The target is FAD assembly factor SdhE from Robiginitomaculum sp.

Target sequence: MPEIEKAKRIKKLMHRSGYRGFKEVDLILGGFAKAHAAELSETEFSQFETLLEEKDHDIFDWITGAQPTPSEFDTPLFSKLCSFTPDILK

Starting nanobody, numbered sequentially along the chain: DVQLVESGGGLVQAGGSLRLSCAASGFTGRDVLMYWGRQAPGKGREWVSGINYDGSYTAYASSVKGRFTISRDNAKNTLYLQMNNLKPEDTALYYCVKVDRVRVPSTGVPRLRGYWGQGTQVTVSS

Structure prediction before any mutation:
Amino acid sequence: MPEIEKAKRIKKLMHRSGYRGFKEVDLILGGFAKAHAAELSETEFSQFETLLEEKDHDIFDWITGAQPTPSEFDTPLFSKLCSFTPDILK
Amino acid sequence: DVQLVESGGGLVQAGGSLRLSCAASGFTGRDVLMYWGRQAPGKGREWVSGINYDGSYTAYASSVKGRFTISRDNAKNTLYLQMNNLKPEDTALYYCVKVDRVRVPSTGVPRLRGYWGQGTQVTVSS
């Protein structure tokens, strides 16, 4: 992916991750994107983009174990996400 | 395990106030976050307000900001929601959630674990 197109895609990802309306999900997804987006593989990046199409409460249920993660989203990216805790929530 | 029991709901006229409580019991180690959600009939869940353990972080949904106040008393393991200037659109089942940071026993990897209460009904008549 060309560097300019990657930078634009990362910027869009950070916006989509951090401005969703469920504040704690914003902190987790936005914080994860800020910390890791530049180092994600293309596969991981695409997995993250696909996850962001889902409803915030569903994503949070999966992260917190309230509901099983669908196999579609049970990916190496999601494992990294589940291990992430933003500093403000520590 | 952690159990959460909400109370303080009821029927109130528009413009009125209610204070919700959520008592946590069982093994209640230090949480990362507690929050209030609500669900109106025929609608999806809506996040309302959250607070971290020491209260240094609080946040509110735009629909309730300025009218609702979240607080907690860690000595009593209790979360509160003071709801003022209630409107009919605030009618919902209100539930509390406690989110802990735990480690997976087999790997030691940290993760979040959520616990939910059953909810308390708030009905605001016009």
């Amino acid at each position: 992916m060309p560097e300019i197109e990657k930078a634009k895609r990362i910027k869009k990802l950070m916006h989509r991750s951090g401005y969703r309306g469920f504040k704690e999900v914003d902190l987790i997804l936005g914080g994860f994107a800020k910390a890791h987006a530049a180092e994600l593989s293309e596969t991981e990046f695409s997995q993250f983009e696909t996850l962001l199409e889902e409803k915030d409460h569903d994503i949070f249920d999966w992260i917190t174990g309230a509901q099983p993660t669908p196999s579609e989203f049970d990916t190496p990216l999601f494992s990294k996400l589940c291990s992430f805790t933003p500093d403000i929530l520590k | 395990d952690v159990q959460l029991v909400e109370s303080g709901g009821g029927l109130v006229q528009a413009g009125g106030s209610l204070r919700l409580s959520c008592a946590a019991s069982g093994f209640t180690g230090r949480d990362v976050l507690m929050y209030w959600g609500r669900q109106a009939p025929g609608k999806g869940r809506e996040w309302v307000s959250g607070i971290n353990y020491d209260g240094s972080y609080t946040a509110y949904a735009s629909s309730v900001k300025g009218r609702f106040t979240i607080s907690r008393d860690n000595a009593k393991n209790t979360l509160y929601l003071q709801m003022n200037n209630l409107k009919p659109e605030d009618t919902a089942l209100y539930y509390c959630v406690k989110v802990d940071r735990v480690r997976v026993p087999s790997t030691g990897v940290p993760r979040l674990r959520g616990y939910w209460g059953q909810g308390t009904q708030v009905t605001v008549s016009s």

Every structure and binding effect described here is a prediction, not a measurement.

## Round 1: Positions 33, 101 and 111

Q: Do Leu33Tyr, Arg101Asn and Arg111Val improve binding over the starting nanobody, our first working design?

A: No, they bring a large predicted regression. In CDR1, Leu33 originally rests against the target's Glu24 and Leu89, while both CDR3 arginines only graze the target. The variant cannot be placed reliably, so the cause stays unclear.

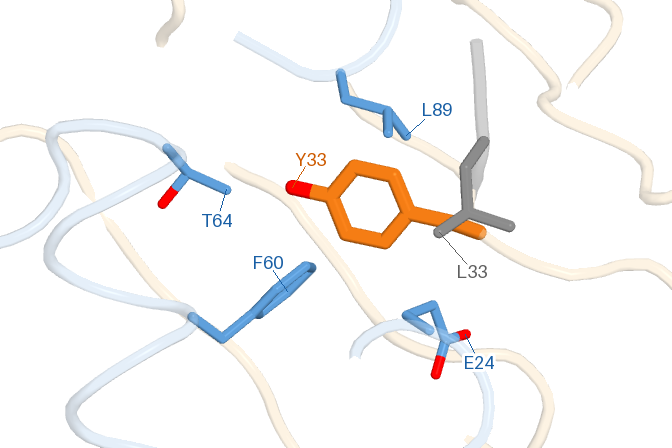
Leu33Tyr near the target's Glu24, Phe60, Thr64 and Leu89, with the old side chain gray, the new one orange and target residues blue. Here and below, any dashes link polar atoms that lie close in one sampled model; the description keeps to bonds found in a majority of the models.

## Round 2: Positions 50, 52 and 111

Q: Where do Gly50Glu, Asn52Trp and Arg111Gly leave the binder relative to the working design?

A: Far behind in the prediction, with no dependable bound structure. CDR2's Gly50 lies near the target's Glu24, so a glutamate there might be repelled, though the other mutations could also contribute.

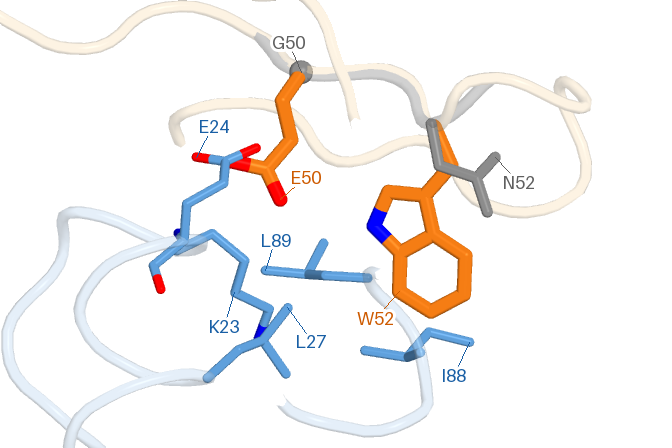
Asn52Trp and Gly50Glu, overlaid on the earlier pose, near the target's Glu24 and Ile88.

## Round 3: Positions 30, 32 and 57

Q: Is it correct that Arg30Asp, Val32Gly and Tyr57Phe outperform the working design?

A: No, they are predicted to underperform, and the binding pose is uncertain. Glycine removes the side chain that meets the target's Leu89, phenylalanine drops a hydroxyl from the ring against its Leu27 and Ile88, and aspartate reverses a charge near its Lys90. Their effects cannot be separated.

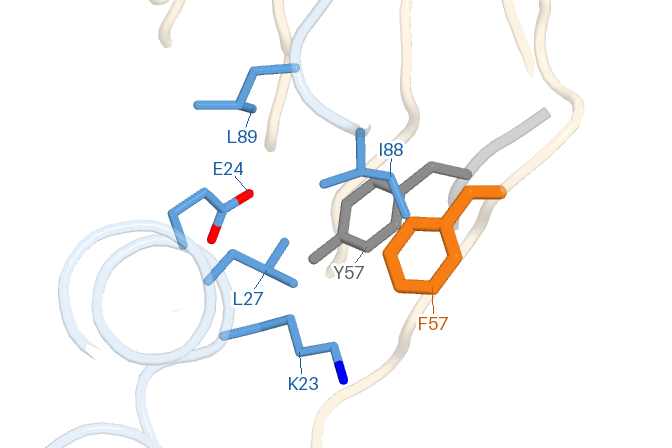
Tyr57Phe near the target's Leu27 and Ile88.

## Round 4: Positions 32, 33 and 114

Q: Could Val32Ala, Leu33Phe and Gly114Ala cost the binder some grip?

A: No, the predicted grip tightens, and all three enter the working design. Ala32 still touches the target's Leu89. Phe33 keeps leucine's contacts and also reaches the target's Phe60, plausibly filling a hydrophobic patch better. In CDR3, Ala114 leans on the target's Thr64, where glycine made a backbone hydrogen bond. No one mutation can claim the gain.

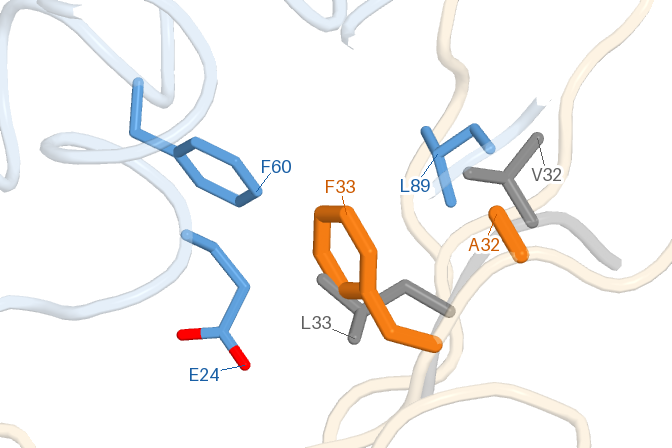
Leu33Phe and Val32Ala beside the target's Glu24, Phe60 and Leu89.

## Round 5: Position 33

Q: Should I expect Phe33Pro to leave binding intact?

A: Expect a sharp change for the worse, with no convincing pose. Proline removes the ring that spans the target's Glu24, Phe60 and Leu89, and its constrained backbone may also distort CDR1. Phe33 stays.

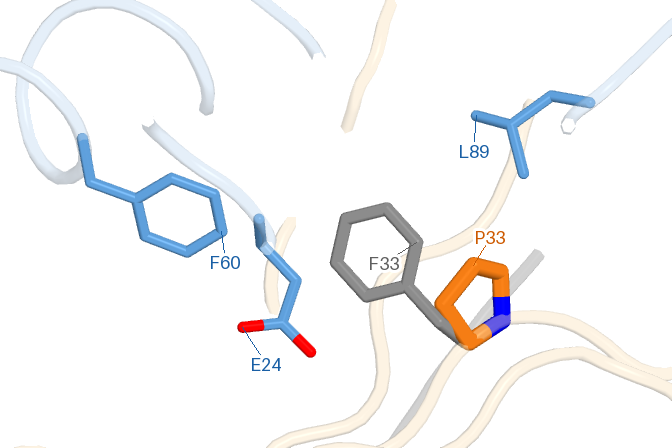
Phe33Pro, overlaid on the earlier pose, beside the target's Glu24, Phe60 and Leu89.

## Round 6: Positions 59 and 113

Q: After Ala59Tyr and Arg113Asn, how well does the nanobody bind?

A: Probably less well, so neither is kept. Tyr59 in CDR2 meets the target's Lys23, as alanine does, and position 113 still only brushes its Thr64. The binder's Ala114 gains a backbone hydrogen bond to that threonine, while its Arg111 loses one to the target's Ile63 backbone. This trade does not clearly explain the decline.

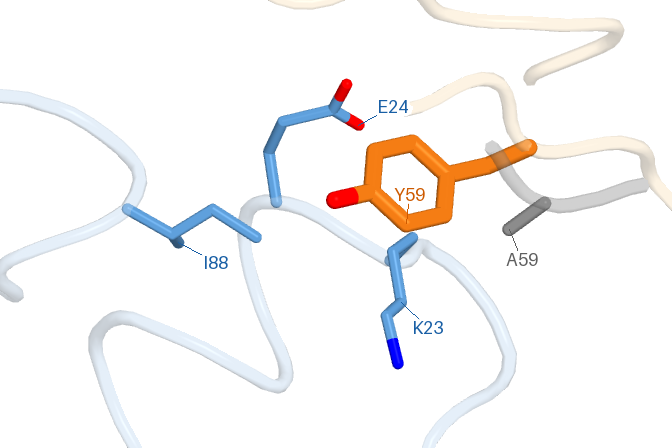
Ala59Tyr near the target's Lys23.

## Round 7: Positions 33, 52 and 110

Q: Do Phe33Tyr, Asn52Phe and Pro110Asn improve binding?

A: No, predicted binding falls steeply. Tyr33 hydrogen-bonds to the target's Glu24 but loses its Phe60. Phe52 settles against the target's Ile88, and Asn110 remains peripheral. Both variants carrying Tyr33 fare badly, suggesting that a hydroxyl is unwelcome here, although neither tests it alone.

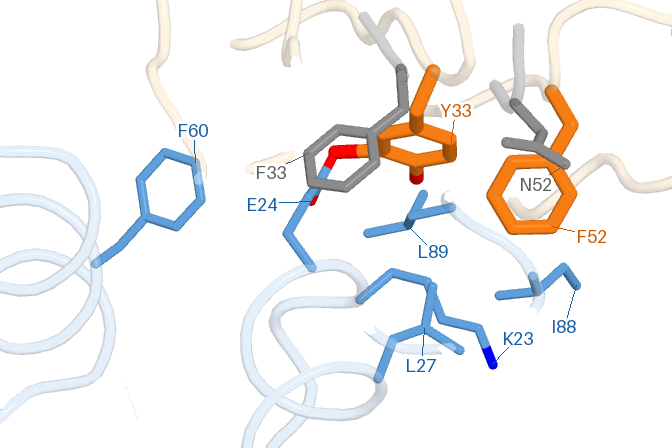
Phe33Tyr and Asn52Phe near the target's Glu24, Phe60, Ile88 and Leu89.

## Round 8: Positions 53 and 59

Q: How do Tyr53Asp and Ala59Val compare with the working design?

A: They are predicted to trail it by a wide margin, and no reliable complex emerges. Aspartate puts a charge in CDR2 near the target's hydrophobic Ile88, while branched valine may crowd its Lys23. Either could be responsible.

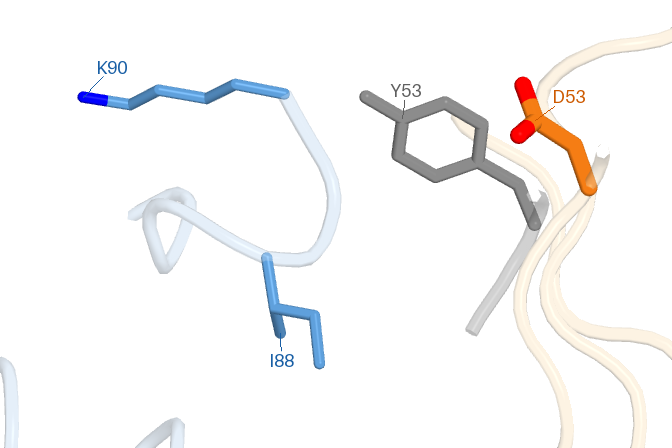
Tyr53Asp near the target's Ile88 and Lys90.

## Round 9: Positions 101 and 112

Q: Is it fair to say that Arg101Leu and Leu112Tyr outperform the working design?

A: Yes, by prediction, and both are carried forward. Leu112 in CDR3 rests on the target's Ile28. Tyrosine extends that contact to the target's Ile63 and Thr64 and hydrogen-bonds to its Phe84 backbone. Leu101 gives up arginine's hydrogen bond to the target's Leu89 backbone, but the binder's Arg30 picks one up there. Its Arg111 loses the bond to the target's Ile63.

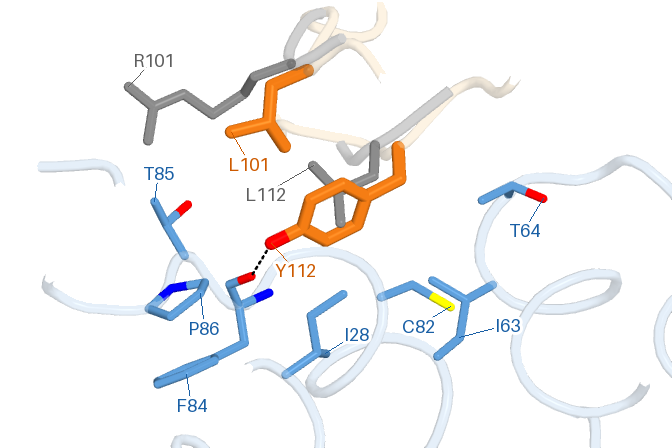
Leu112Tyr and Arg101Leu among the target's Ile28, Ile63, Thr64, Phe84 and Thr85.

## Round 10: Positions 53 and 101

Q: Could Tyr53Trp and Leu101Tyr loosen the grip?

A: Yes, the modelled grip loosens greatly. The binder shifts, taking Tyr101 from the target's Thr85 and Leu89 over to its Lys23, Glu24 and Leu27. The binder's Arg30, Ala32 and Trp53 all lose hold of the target's Leu89. The larger side chains may not fit the earlier arrangement.

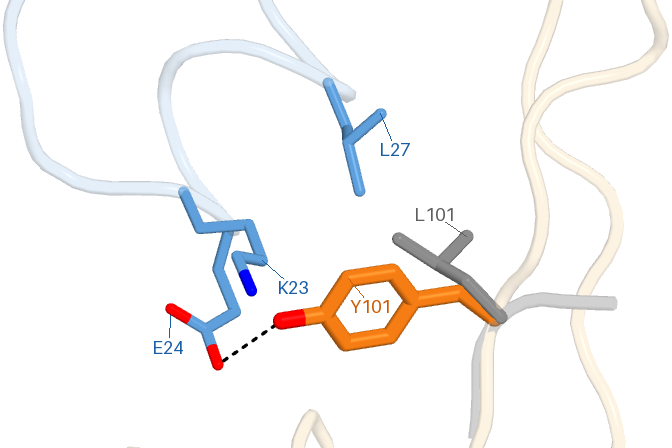
Leu101Tyr, with the old binder overlaid on the new pose, near the target's Lys23, Glu24 and Leu27.

## Round 11: Position 112

Q: Should I expect Tyr112Leu to change binding?

A: Yes, expect it to weaken. Leucine keeps the target's Ile28 but loses its Ile63, Thr64 and the hydrogen bond to its Phe84 backbone. This single reversal shows that the tyrosine contributes in its own right, probably through its reach and its hydroxyl. Tyr112 stays.

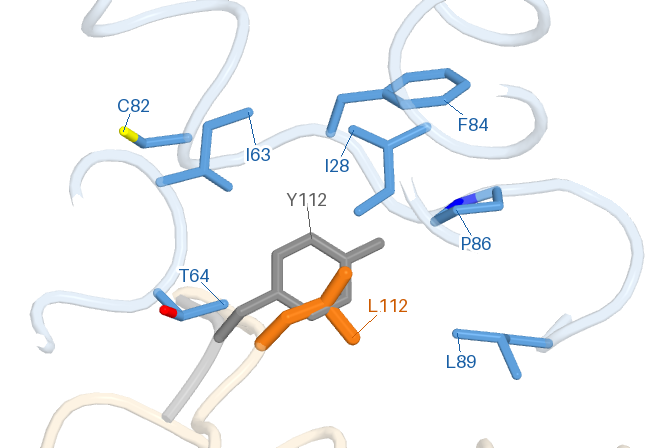
Tyr112Leu among the target's Ile28, Ile63, Thr64 and Phe84.

## Round 12: Positions 35, 110 and 111

Q: How well does the binder hold after Tyr35His, Pro110Tyr and Arg111Ile?

A: Probably far less well, and its placement becomes uncertain. Tyr35 in CDR1 lies against the target's Phe22, Glu24 and Phe60, a largely aromatic surface that the smaller, more polar histidine may cover poorly. Arg111, which touches the target's Cys82, is also replaced, so the blame remains open.

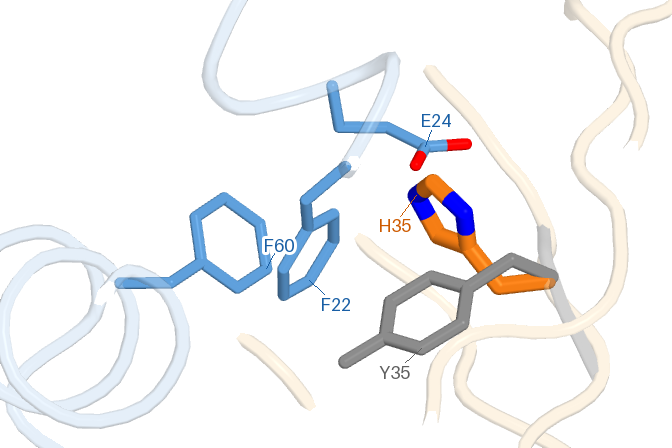
Tyr35His, overlaid on the earlier pose, beside the target's Phe22, Glu24 and Phe60.

## Round 13: Position 110

Q: Does Pro110Glu represent an improvement in binding?

A: Yes, a predicted improvement, and it joins the working design. Like proline, Glu110 only skims the target's Cys82 and Ser83, although the neighboring Arg111 now rests against that serine. These contacts explain little. Removing proline may let CDR3 settle differently.

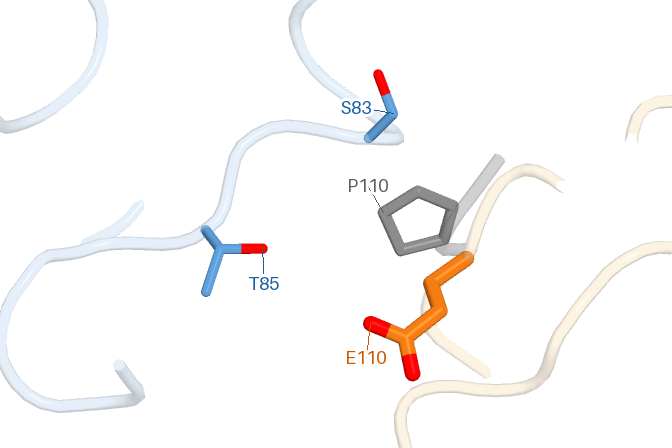
Pro110Glu near the target's Ser83 and Thr85.

## Round 14: Positions 50 and 52

Q: Where does the variant with Gly50Phe and Asn52Leu stand?

A: Behind the working design, the prediction says. Phe50 presses against the target's Lys23, Glu24 and Leu27, and Leu52 against its Ile88. Elsewhere, the binder's Phe33 swaps the target's Leu27 for its Phe60, while the binder's Tyr53 and Arg111 lose contacts. The added bulk may displace more than it contributes.

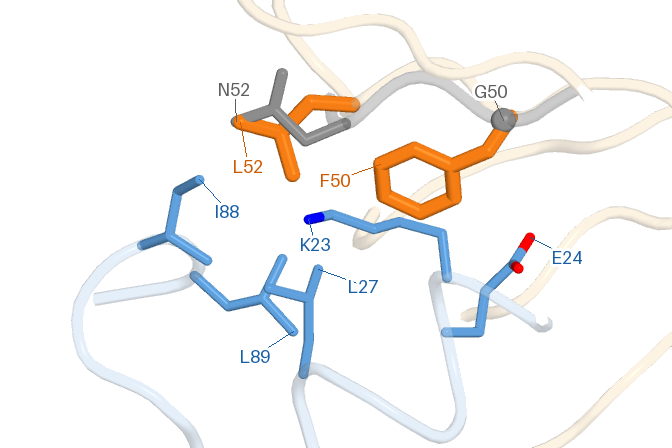
Gly50Phe and Asn52Leu near the target's Lys23, Glu24, Leu27 and Ile88.

## Round 15: Positions 55 and 114

Q: Would it be correct to say that Gly55Arg and Ala114Gly beat the working design?

A: Yes, they are predicted to outperform it, and both are adopted. Arg55 in CDR2 makes no lasting target contact, while Gly114 restores the backbone hydrogen bond to the target's Thr64. The binder's Asn52 and Tyr57 gain hydrogen bonds to the target's Ile88 backbone and Glu24, respectively. Its Phe33 trades the target's Leu27 for Phe60, and its Ala32 and Tyr35 each shed a contact. Credit cannot be split between the mutations.

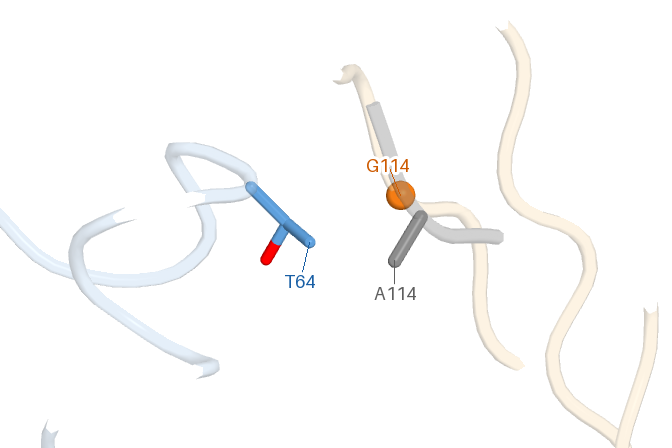
Ala114Gly beside the target's Thr64.

## Round 16: Position 50

Q: Could Gly50Asp cost the binder some of its hold?

A: Yes, a great deal in the prediction, so Gly50 stays. Aspartate puts a negative charge right against the target's Glu24, which loses both its hydrogen bond from the binder's Trp47 and its packing with the binder's Tyr57. Repulsion and crowding are likely causes, consistent with the losses in variants carrying glutamate or phenylalanine here.

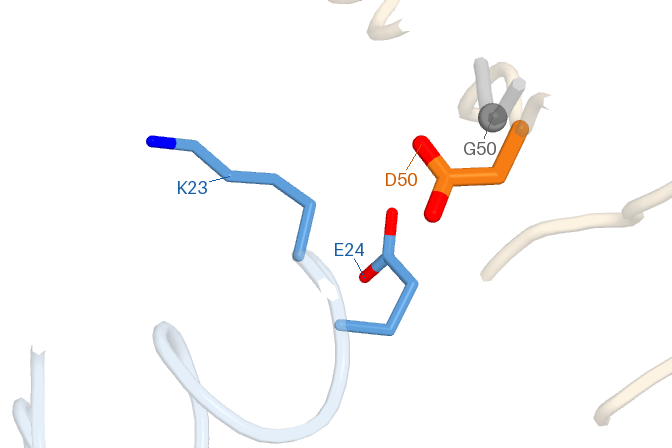
Gly50Asp beside the target's Lys23 and Glu24.

## What this target wants

The best design comes from round 15 and carries Val32Ala, Leu33Phe, Gly55Arg, Arg101Leu, Pro110Glu and Leu112Tyr. It is predicted to bind far better than the starting nanobody, with a confidently modelled interface.

Final sequence: DVQLVESGGGLVQAGGSLRLSCAASGFTGRDAFMYWGRQAPGKGREWVSGINYDRSYTAYASSVKGRFTISRDNAKNTLYLQMNNLKPEDTALYYCVKVDLVRVPSTGVERYRGYWGQGTQVTVSS

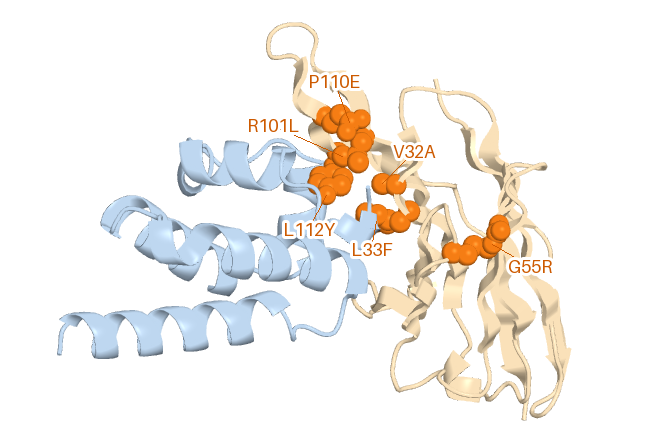
The final complex, with the target pale blue, the binder pale orange and side chains that differ from the start as orange spheres.

The predictions favor aromatic side chains on the target's hydrophobic surfaces: Phe33 against its Phe60 and Leu89, Tyr35 against its Phe22 and Phe60, and Tyr112 spanning its Ile28 and Ile63 while bonding to its Phe84 backbone. Single mutations support Phe33 and Tyr112 directly.

Around the target's Glu24, they favor hydrogen-bond donors at binder positions 47 (tryptophan) and 57 (tyrosine), with glycine at 50 leaving room. The binder's Arg30, Asn52 and Gly114 bond to the target's backbone, and its framework Arg45, never mutated, forms a salt bridge with the target's Asp61. At the edge, glutamate is preferred to proline at binder position 110.

On the binder, the predictions argue most clearly against a negative charge at 50, proline at 33 and trimming Tyr112 to leucine. Tyrosine at 33 and larger residues at 50, 52 and 59 also look unfavorable, though those were tried only in combination.